The target is a DUF3240 domain-containing protein from a Spirochaetaceae bacterium.

Target sequence: MDVTRTEIIANRALEEDIIERLREHGVPPLYTKVPAVHGAGSSGERHGDHVWPEENVLFLFYTDGAVARTIVDVVRSIKRQYPDTGVKLYQYQVDAIVL

Starting antibody Fv, numbered sequentially along each chain: VH: QVQLQESGPGLVKPSETLSLTCTVSGGSLDPDADTLGWIRQPPGKGLEWIGSILFSGLAFYNPSLKSRVTISVDTSKNQFSLKMNSMTAADTAVYYCARVRLYLRPDRGKLTPVREIYWGQGTLVTVSS VL: QSALTQPPSVSGAPGQRVAISCTGSSANIGSFGYVHWYQQLPRTAPKLLIYGNSKRASGVPDRFSGSQSGTSASLVITGLQPEDEADYFCQSYDLSLRAKVFGTGTKVTVL

Modelled complex:
Amino acid sequence: MDVTRTEIIANRALEEDIIERLREHGVPPLYTKVPAVHGAGSSGERHGDHVWPEENVLFLFYTDGAVARTIVDVVRSIKRQYPDTGVKLYQYQVDAIVL
Amino acid sequence: QVQLQESGPGLVKPSETLSLTCTVSGGSLDPDADTLGWIRQPPGKGLEWIGSILFSGLAFYNPSLKSRVTISVDTSKNQFSLKMNSMTAADTAVYYCARVRLYLRPDRGKLTPVREIYWGQGTLVTVSS
Amino acid sequence: QSALTQPPSVSGAPGQRVAISCTGSSANIGSFGYVHWYQQLPRTAPKLLIYGNSKRASGVPDRFSGSQSGTSASLVITGLQPEDEADYFCQSYDLSLRAKVFGTGTKVTVL
């Protein structure tokens, strides 16, 4: 089974935009949202000695390759629109184990 | 301000192809942020989403219409278009183009999501023998 | 059958409160389908009133408010004014239809 796991870690302010844009592009309903994830991000390019945690959301998708490519395209558009706002995307292949 | 205007024939014969153009004026479009859409409204009835396109060219369609519909963009003319094949009387409606923007506004140290939608005036398309 | 159902009409006197329901399902409003509300004056294009369930669009008076609970949403107009006489539509995204869906529409009459 070709299953791609897509992870989106984004500033909480982008939550609605991400959901709406993905849905407008027919991304399947089976995703997991984890609210209120805290971490140090690259938003606001920091050169000081201290980084304050940002409140983020985490989206997890397990999809075929075509849907995974759609997710990438949507998130790239968001990142180009908001280059200084924290958005990270990671993908890797996983085995879907039939139980 | 950004303005949208539909243009095209008001009368189409059954089985023919509808071709509409939406011209965008009064501002610049962002290929990554702006979504352009077509929506129709039969007389005295509700609204139906036909499809949308990013100004960069990526399109998405209502599955109920997908076999008959093509949406495209011409960035050199600030125009996007709708083609709908095999028109029937059931396709008689006012056709609107729309521009949707989702963006973040700074507000007291927080980013607040904002939604803006600009609609064209609409153009009545009648499908009649 | 529409994925989002609204009452065909509601009415109220000037200054009164009216509420418009938008009844959906687990395939739309109930599955993080944010609800947007539009006002359509006669023979004009729709205008955005409420987005993301409860946020007012730019220039929309405080007397318009939106909410969502479960698989349904509501638009409330307080202090009803004669210019509020219009058709009102909710809109969400439906995962089963894989489409944006609009409600059946509600005509508000100011008495």

All structures and binding effects here are computed predictions, not measurements.

The first mutant combines VH aspartate 32 to tyrosine with VL histidine 36 to lysine, and is predicted to bind more loosely than the starting design. In CDR-H1, Tyr32 still packs against target Ser77 and Arg80, but lacks the charge for Asp32's salt bridge to Arg80. In CDR-L1, Lys36 turns a hydrogen bond with target Glu20 into a salt bridge. The lost Arg80 pairing may be the cost, though the two changes can't be separated.

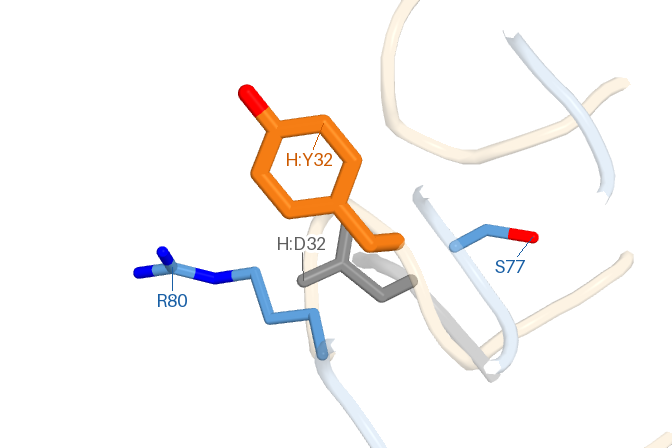
VH aspartate 32 to tyrosine beside target Ser77 and Arg80, with the old side chain gray, the new one orange and the target blue. Here and below, any dashes link polar atoms that lie close in one sampled model; some don't hold up in repeat predictions, and the text doesn't count them.

Compared with the starting design, VL tyrosine 93 to arginine shows a large predicted loss of affinity. This CDR-L3 tyrosine lies against target Arg23 and hydrogen bonds to its backbone. The mutant has no reliable docked structure, but swapping a ring for a positive charge next to another arginine plausibly causes repulsion.

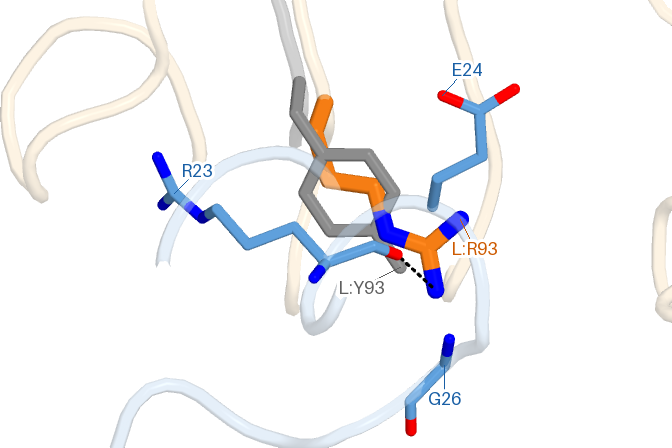
VL tyrosine 93 to arginine, with target Arg23, Glu24 and Gly26.

Following VH phenylalanine 60 to tryptophan and VH proline 113 to leucine, the modelled complex is more stable, and both changes are carried forward. In CDR-H2, Phe60 touches target Glu24, His25 and Gly26, while Trp60 keeps only Glu24. In CDR-H3, Pro113 only grazes the target, while Leu113 packs against Glu16. Larger side chains may fill the interface better, but neither can be credited individually.

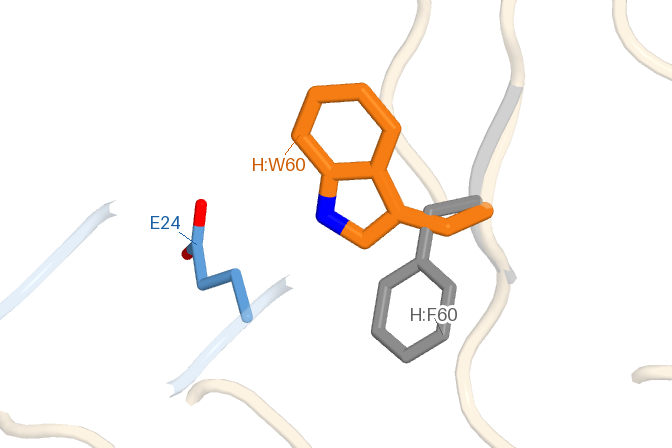
VH phenylalanine 60 to tryptophan near target Glu24, with the old binder overlaid on the new pose.

The mutant with VH tyrosine 103 to phenylalanine and VL tyrosine 93 to glycine is expected to engage the target far less strongly than the best design so far. It can't be placed with confidence. VH Tyr103 in CDR-H3 only brushes target Tyr82, whereas VL Tyr93 packs against target Arg23 and Glu24, so removing that ring is the likelier cause.

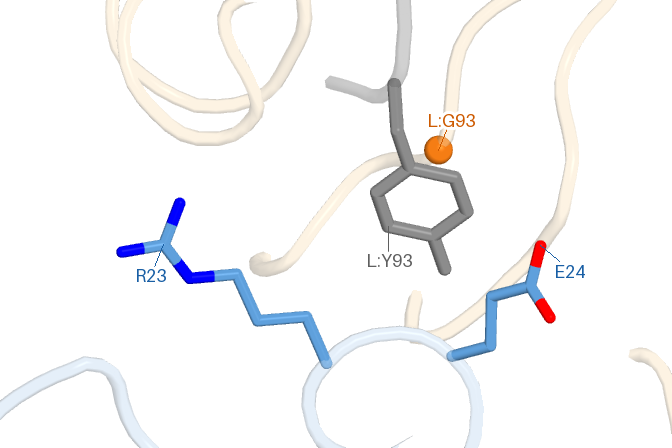
VL tyrosine 93 to glycine, with target Arg23 and Glu24.

According to the prediction, VH leucine 111 to glutamate makes the binder worse at holding the target. Leu111 in CDR-H3 skims target Asn11, Ala13 and Thr85. Glu111 packs against Ala13 but finds no charged partner, which may make it costly to shield from water. VL Tyr34 also loses its packing on target Glu16.

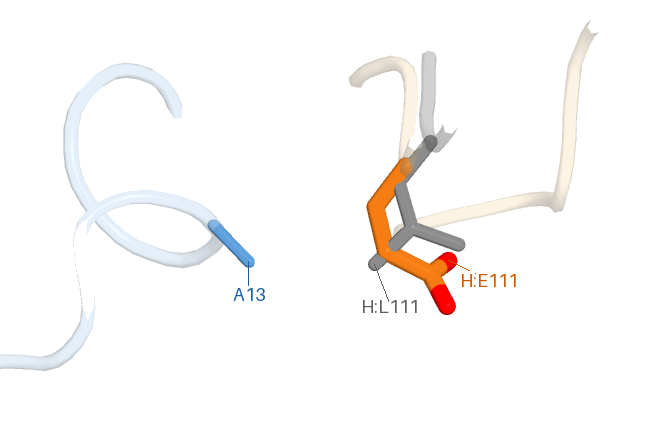
VH leucine 111 to glutamate near target Ala13, with the old binder overlaid on the new pose.

Next come VH leucine 111 to isoleucine and VL tyrosine 93 to lysine, giving a much looser predicted binder than the best design so far. No dependable pose emerges. Leu111 has little contact to lose, while Lys93, like the earlier arginine, replaces the ring against target Arg23 with a positive charge.

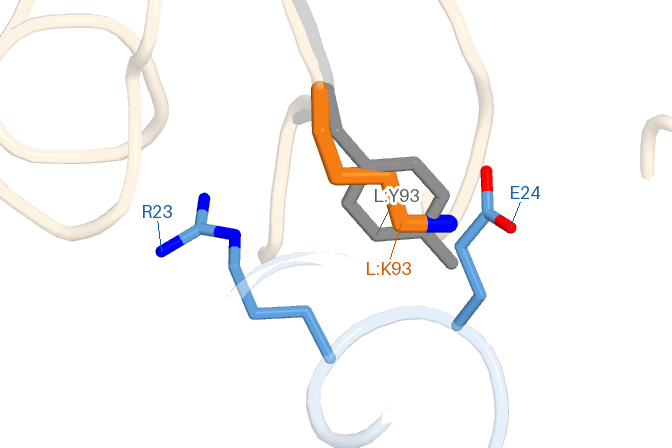
VL tyrosine 93 to lysine near target Arg23 and Glu24, overlaid on the earlier design's pose.

Against the best design so far, VH leucine 104 to methionine shows a loss of computed affinity. Leu104 in CDR-H3 packs against target Leu14 and Tyr82. Met104 keeps Tyr82 and gains a backbone hydrogen bond to it, but trades hydrophobic Leu14 for charged Asp17, probably a poorer match. VL hydrogen bonds to target Glu20 and Arg23 also disappear.

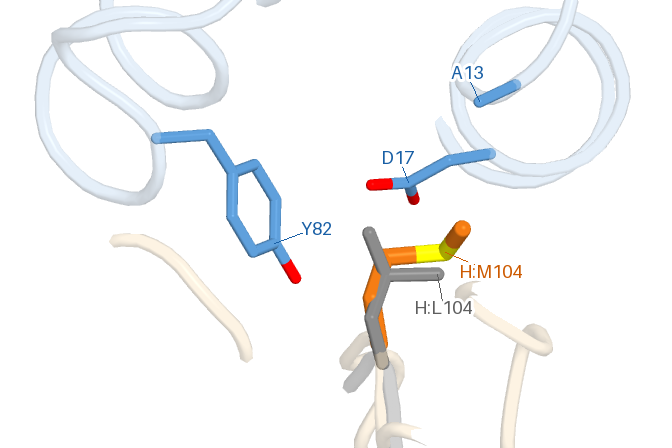
VH leucine 104 to methionine near target Ala13, Asp17 and Tyr82, with the old binder overlaid on the new pose.

After VL phenylalanine 32 to tyrosine and VL tyrosine 34 to threonine, both in CDR-L1, the complex is predicted to be far less stable, with no trustworthy pose. Phe32 rests on target Tyr31, while Tyr34 hydrogen bonds to target Glu15 and covers Glu16, Ile19 and Glu20. Threonine is probably too short to span that patch, though the other change may contribute.

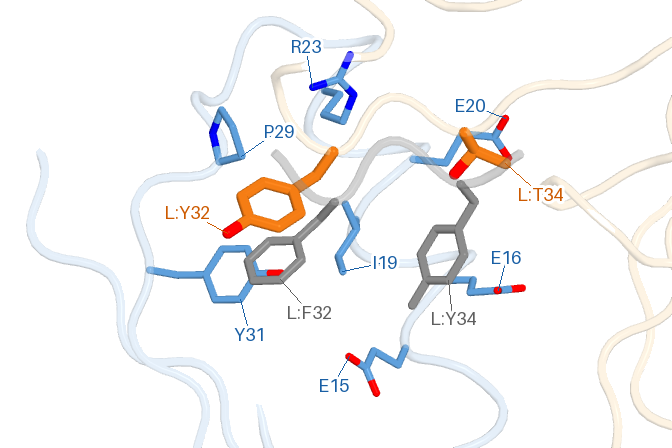
VL tyrosine 34 to threonine and phenylalanine 32 to tyrosine, with target residues including Glu15, Glu16, Ile19, Glu20 and Tyr31.

The VH arginine 115 to proline mutant is modelled as engaging the target much less strongly than the best design so far. Arg115 in CDR-H3 forms salt bridges with Glu16 and Glu20 on an acidic target helix. The mutant's placement is uncertain, but proline removes the charge and may also distort the loop.

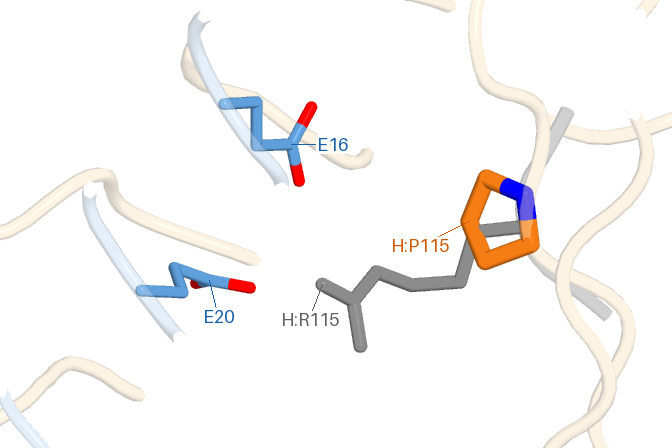
VH arginine 115 to proline near target Glu16 and Glu20, overlaid on the earlier design's pose.

By prediction, VH aspartate 32 to arginine with VL tyrosine 34 to serine leaves the binder far worse at holding the target. There is no convincing pose, and either change could be responsible. Arg32 reverses the charge that pairs with target Arg80, and Ser34 gives up the ring covering target Glu16, Ile19 and Glu20.

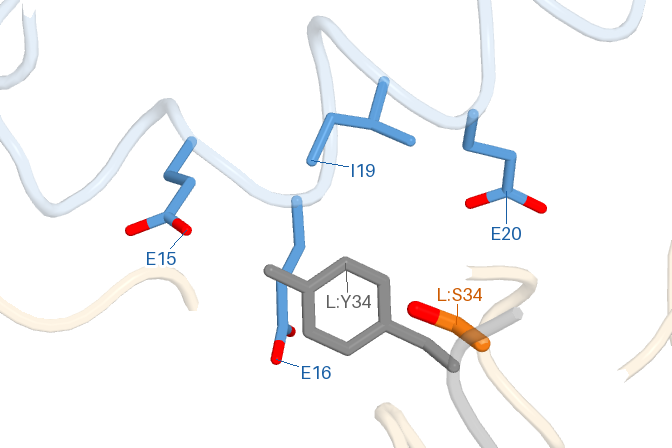
VL tyrosine 34 to serine, with target Glu15, Glu16, Ile19 and Glu20.

Here VH leucine 111 to isoleucine is evaluated alone, and the result is a looser predicted binder than the best design so far. Ile111 packs against target Ala13, which leucine only skims, so the contacts don't explain the loss. The drop is smaller than when it accompanies VL Lys93, suggesting that the lysine adds damage of its own.

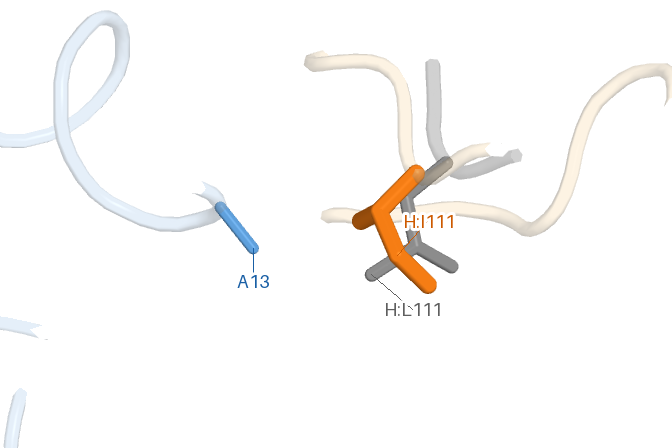
VH leucine 111 to isoleucine near target Ala13, with the old binder overlaid on the new pose.

Relative to the best design so far, VL glycine 52 to arginine shows a drop in predicted affinity. Gly52 in CDR-L2 hardly reaches target Glu16, whereas Arg52 packs against Glu16 and Asp17 and forms salt bridges with Asp17 and Glu20. However, VH Trp60 loses target Glu24 and VH Leu113 moves from Glu16 to Tyr82. The added bulk may disturb the fit more than the charge pairs repay.

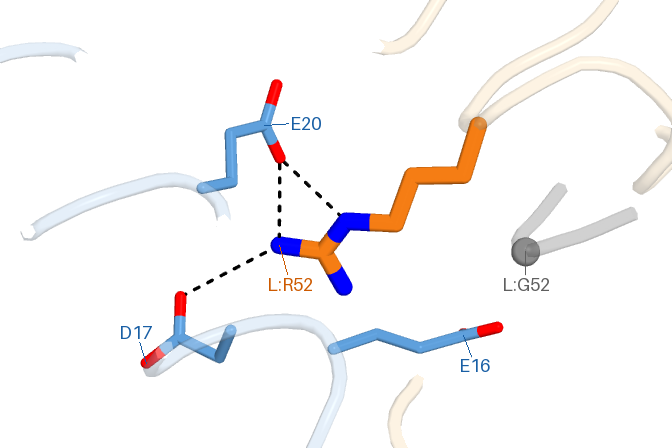
VL glycine 52 to arginine, with target Glu16, Asp17 and Glu20.

With VH leucine 111 to tyrosine, the computed complex is more stable, and the change is kept. Where leucine makes only glancing contacts, Tyr111 packs against His50 and Trp52 in a target loop. Its broad ring probably suits these aromatic side chains, which neither glutamate nor isoleucine engages.

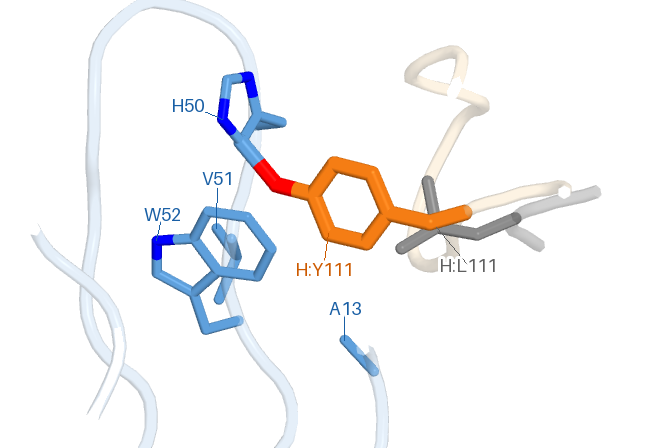
VH leucine 111 to tyrosine near target Ala13, His50, Val51 and Trp52, with the old binder overlaid on the new pose.

The VH tyrosine 111 to serine mutant is predicted to engage the target far less strongly than the new best design. Its binding mode is unresolved, but serine is presumably too small to replace the packing against target His50 and Trp52.

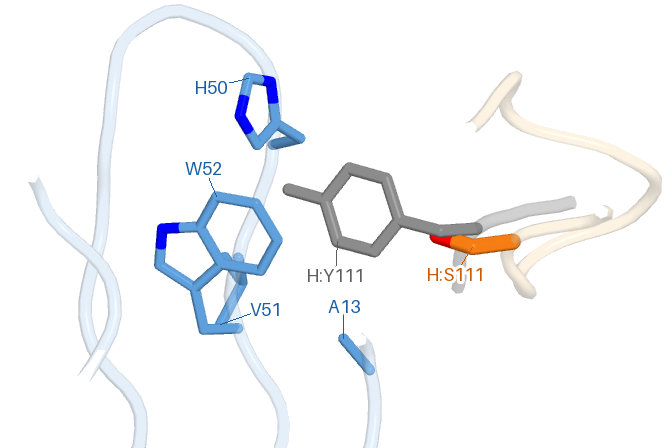
VH tyrosine 111 to serine near target Ala13, His50, Val51 and Trp52, overlaid on the earlier design's pose.

In the model, VH leucine 104 to phenylalanine makes the binder much worse at holding the target, and no credible pose is found. Leu104 packs against target Tyr82 and hydrogen bonds to it through the backbone. Taken with the methionine result, this suggests a site that prefers leucine's compact, branched shape.

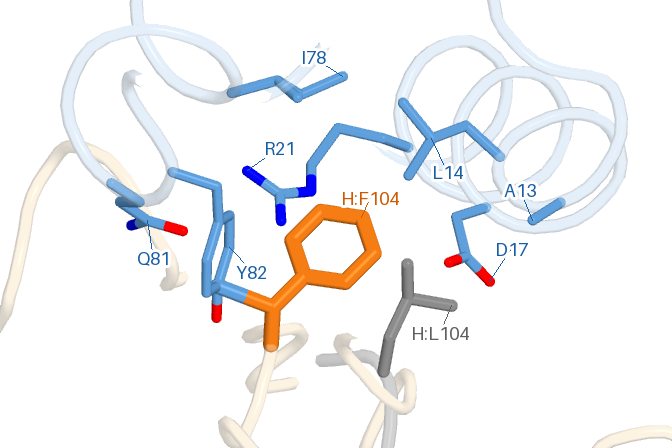
VH leucine 104 to phenylalanine among target residues including Leu14, Asp17, Ile78 and Tyr82.

Now VH leucine 102 to phenylalanine is evaluated, giving a tighter predicted binder than the best design so far, and it is carried forward. Leu102 in CDR-H3 packs against target Glu20 and Arg21. Phe102 keeps both and adds Glu24, retaining a backbone hydrogen bond to Gln81 while losing one to Arg21. The ring likely covers more of the carbon stems of these charged helix residues.

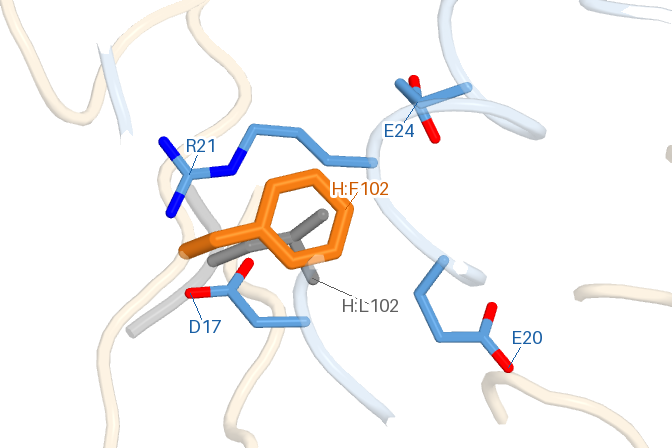
VH leucine 102 to phenylalanine, with target Asp17, Glu20, Arg21 and Glu24.

Compared with the best design so far, VH tyrosine 111 to lysine with VH leucine 113 to proline shows essentially no change in predicted affinity, and is not kept. Lys111 leaves target His50 and Trp52 and only grazes Ala13, while Pro113 contacts target Glu16, Asp17 and Glu20 just as leucine does. VH Leu104 gains packing on Asp17, and VL Lys55 switches its salt bridge from Glu16 to Glu20. These shifts may compensate, but the contacts don't clearly explain the tie.

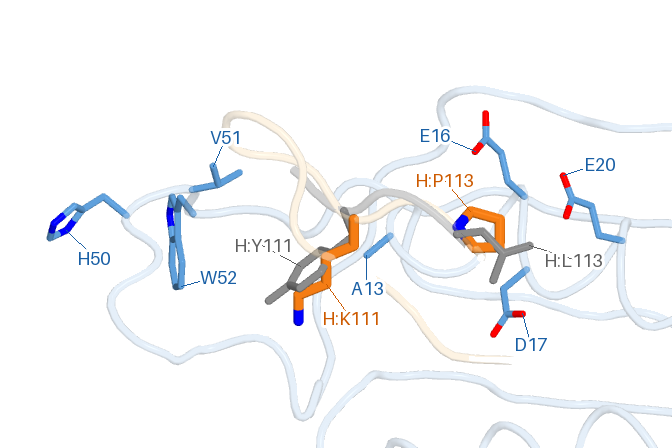
VH leucine 113 to proline and tyrosine 111 to lysine, with target residues including Ala13, Glu16, Asp17, Glu20, His50 and Trp52.

The best design overall carries VH Trp60, Phe102, Tyr111 and Leu113, with VL unchanged. It is predicted to bind far better than the start, with moderate confidence in the modelled interface.

Final sequence: VH: QVQLQESGPGLVKPSETLSLTCTVSGGSLDPDADTLGWIRQPPGKGLEWIGSILFSGLAWYNPSLKSRVTISVDTSKNQFSLKMNSMTAADTAVYYCARVRFYLRPDRGKYTLVREIYWGQGTLVTVSS VL: QSALTQPPSVSGAPGQRVAISCTGSSANIGSFGYVHWYQQLPRTAPKLLIYGNSKRASGVPDRFSGSQSGTSASLVITGLQPEDEADYFCQSYDLSLRAKVFGTGTKVTVL

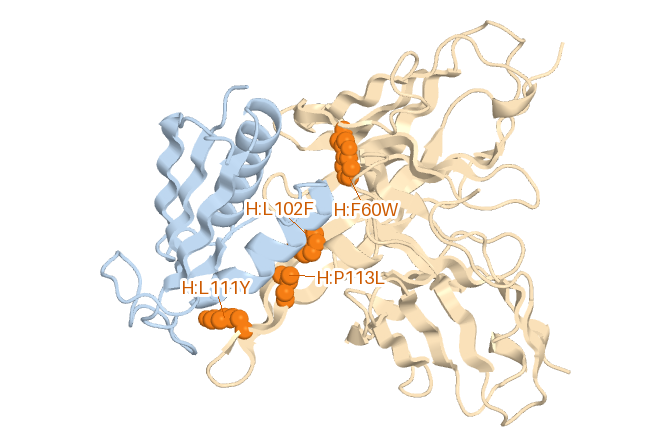
The final complex, with the target pale blue, the binder pale orange and the changed side chains as orange spheres.

For this target, the predictions favor broad packing along the helix from Glu16 to His25, with CDR-H3 also reaching Tyr82 and the His50 and Trp52 loop. That means phenylalanine at VH 102, leucine at VH 104 and tyrosine at VH 111, although lysine at 111 is tolerated alongside Pro113. VH Trp60 and Leu113 are supported only as a pair.

The predictions also favor keeping VH Arg115 near the target's glutamates and VL Tyr93, which lies against Arg23 in earlier poses. VH Asp32 opposite target Arg80 and the ring of VL Tyr34 look worth preserving too, though both are only changed in double mutants. The changes to avoid are a positive charge at VL 93, arginine at VL 52, methionine or phenylalanine at VH 104, proline at VH 115, and serine, glutamate or isoleucine at VH 111.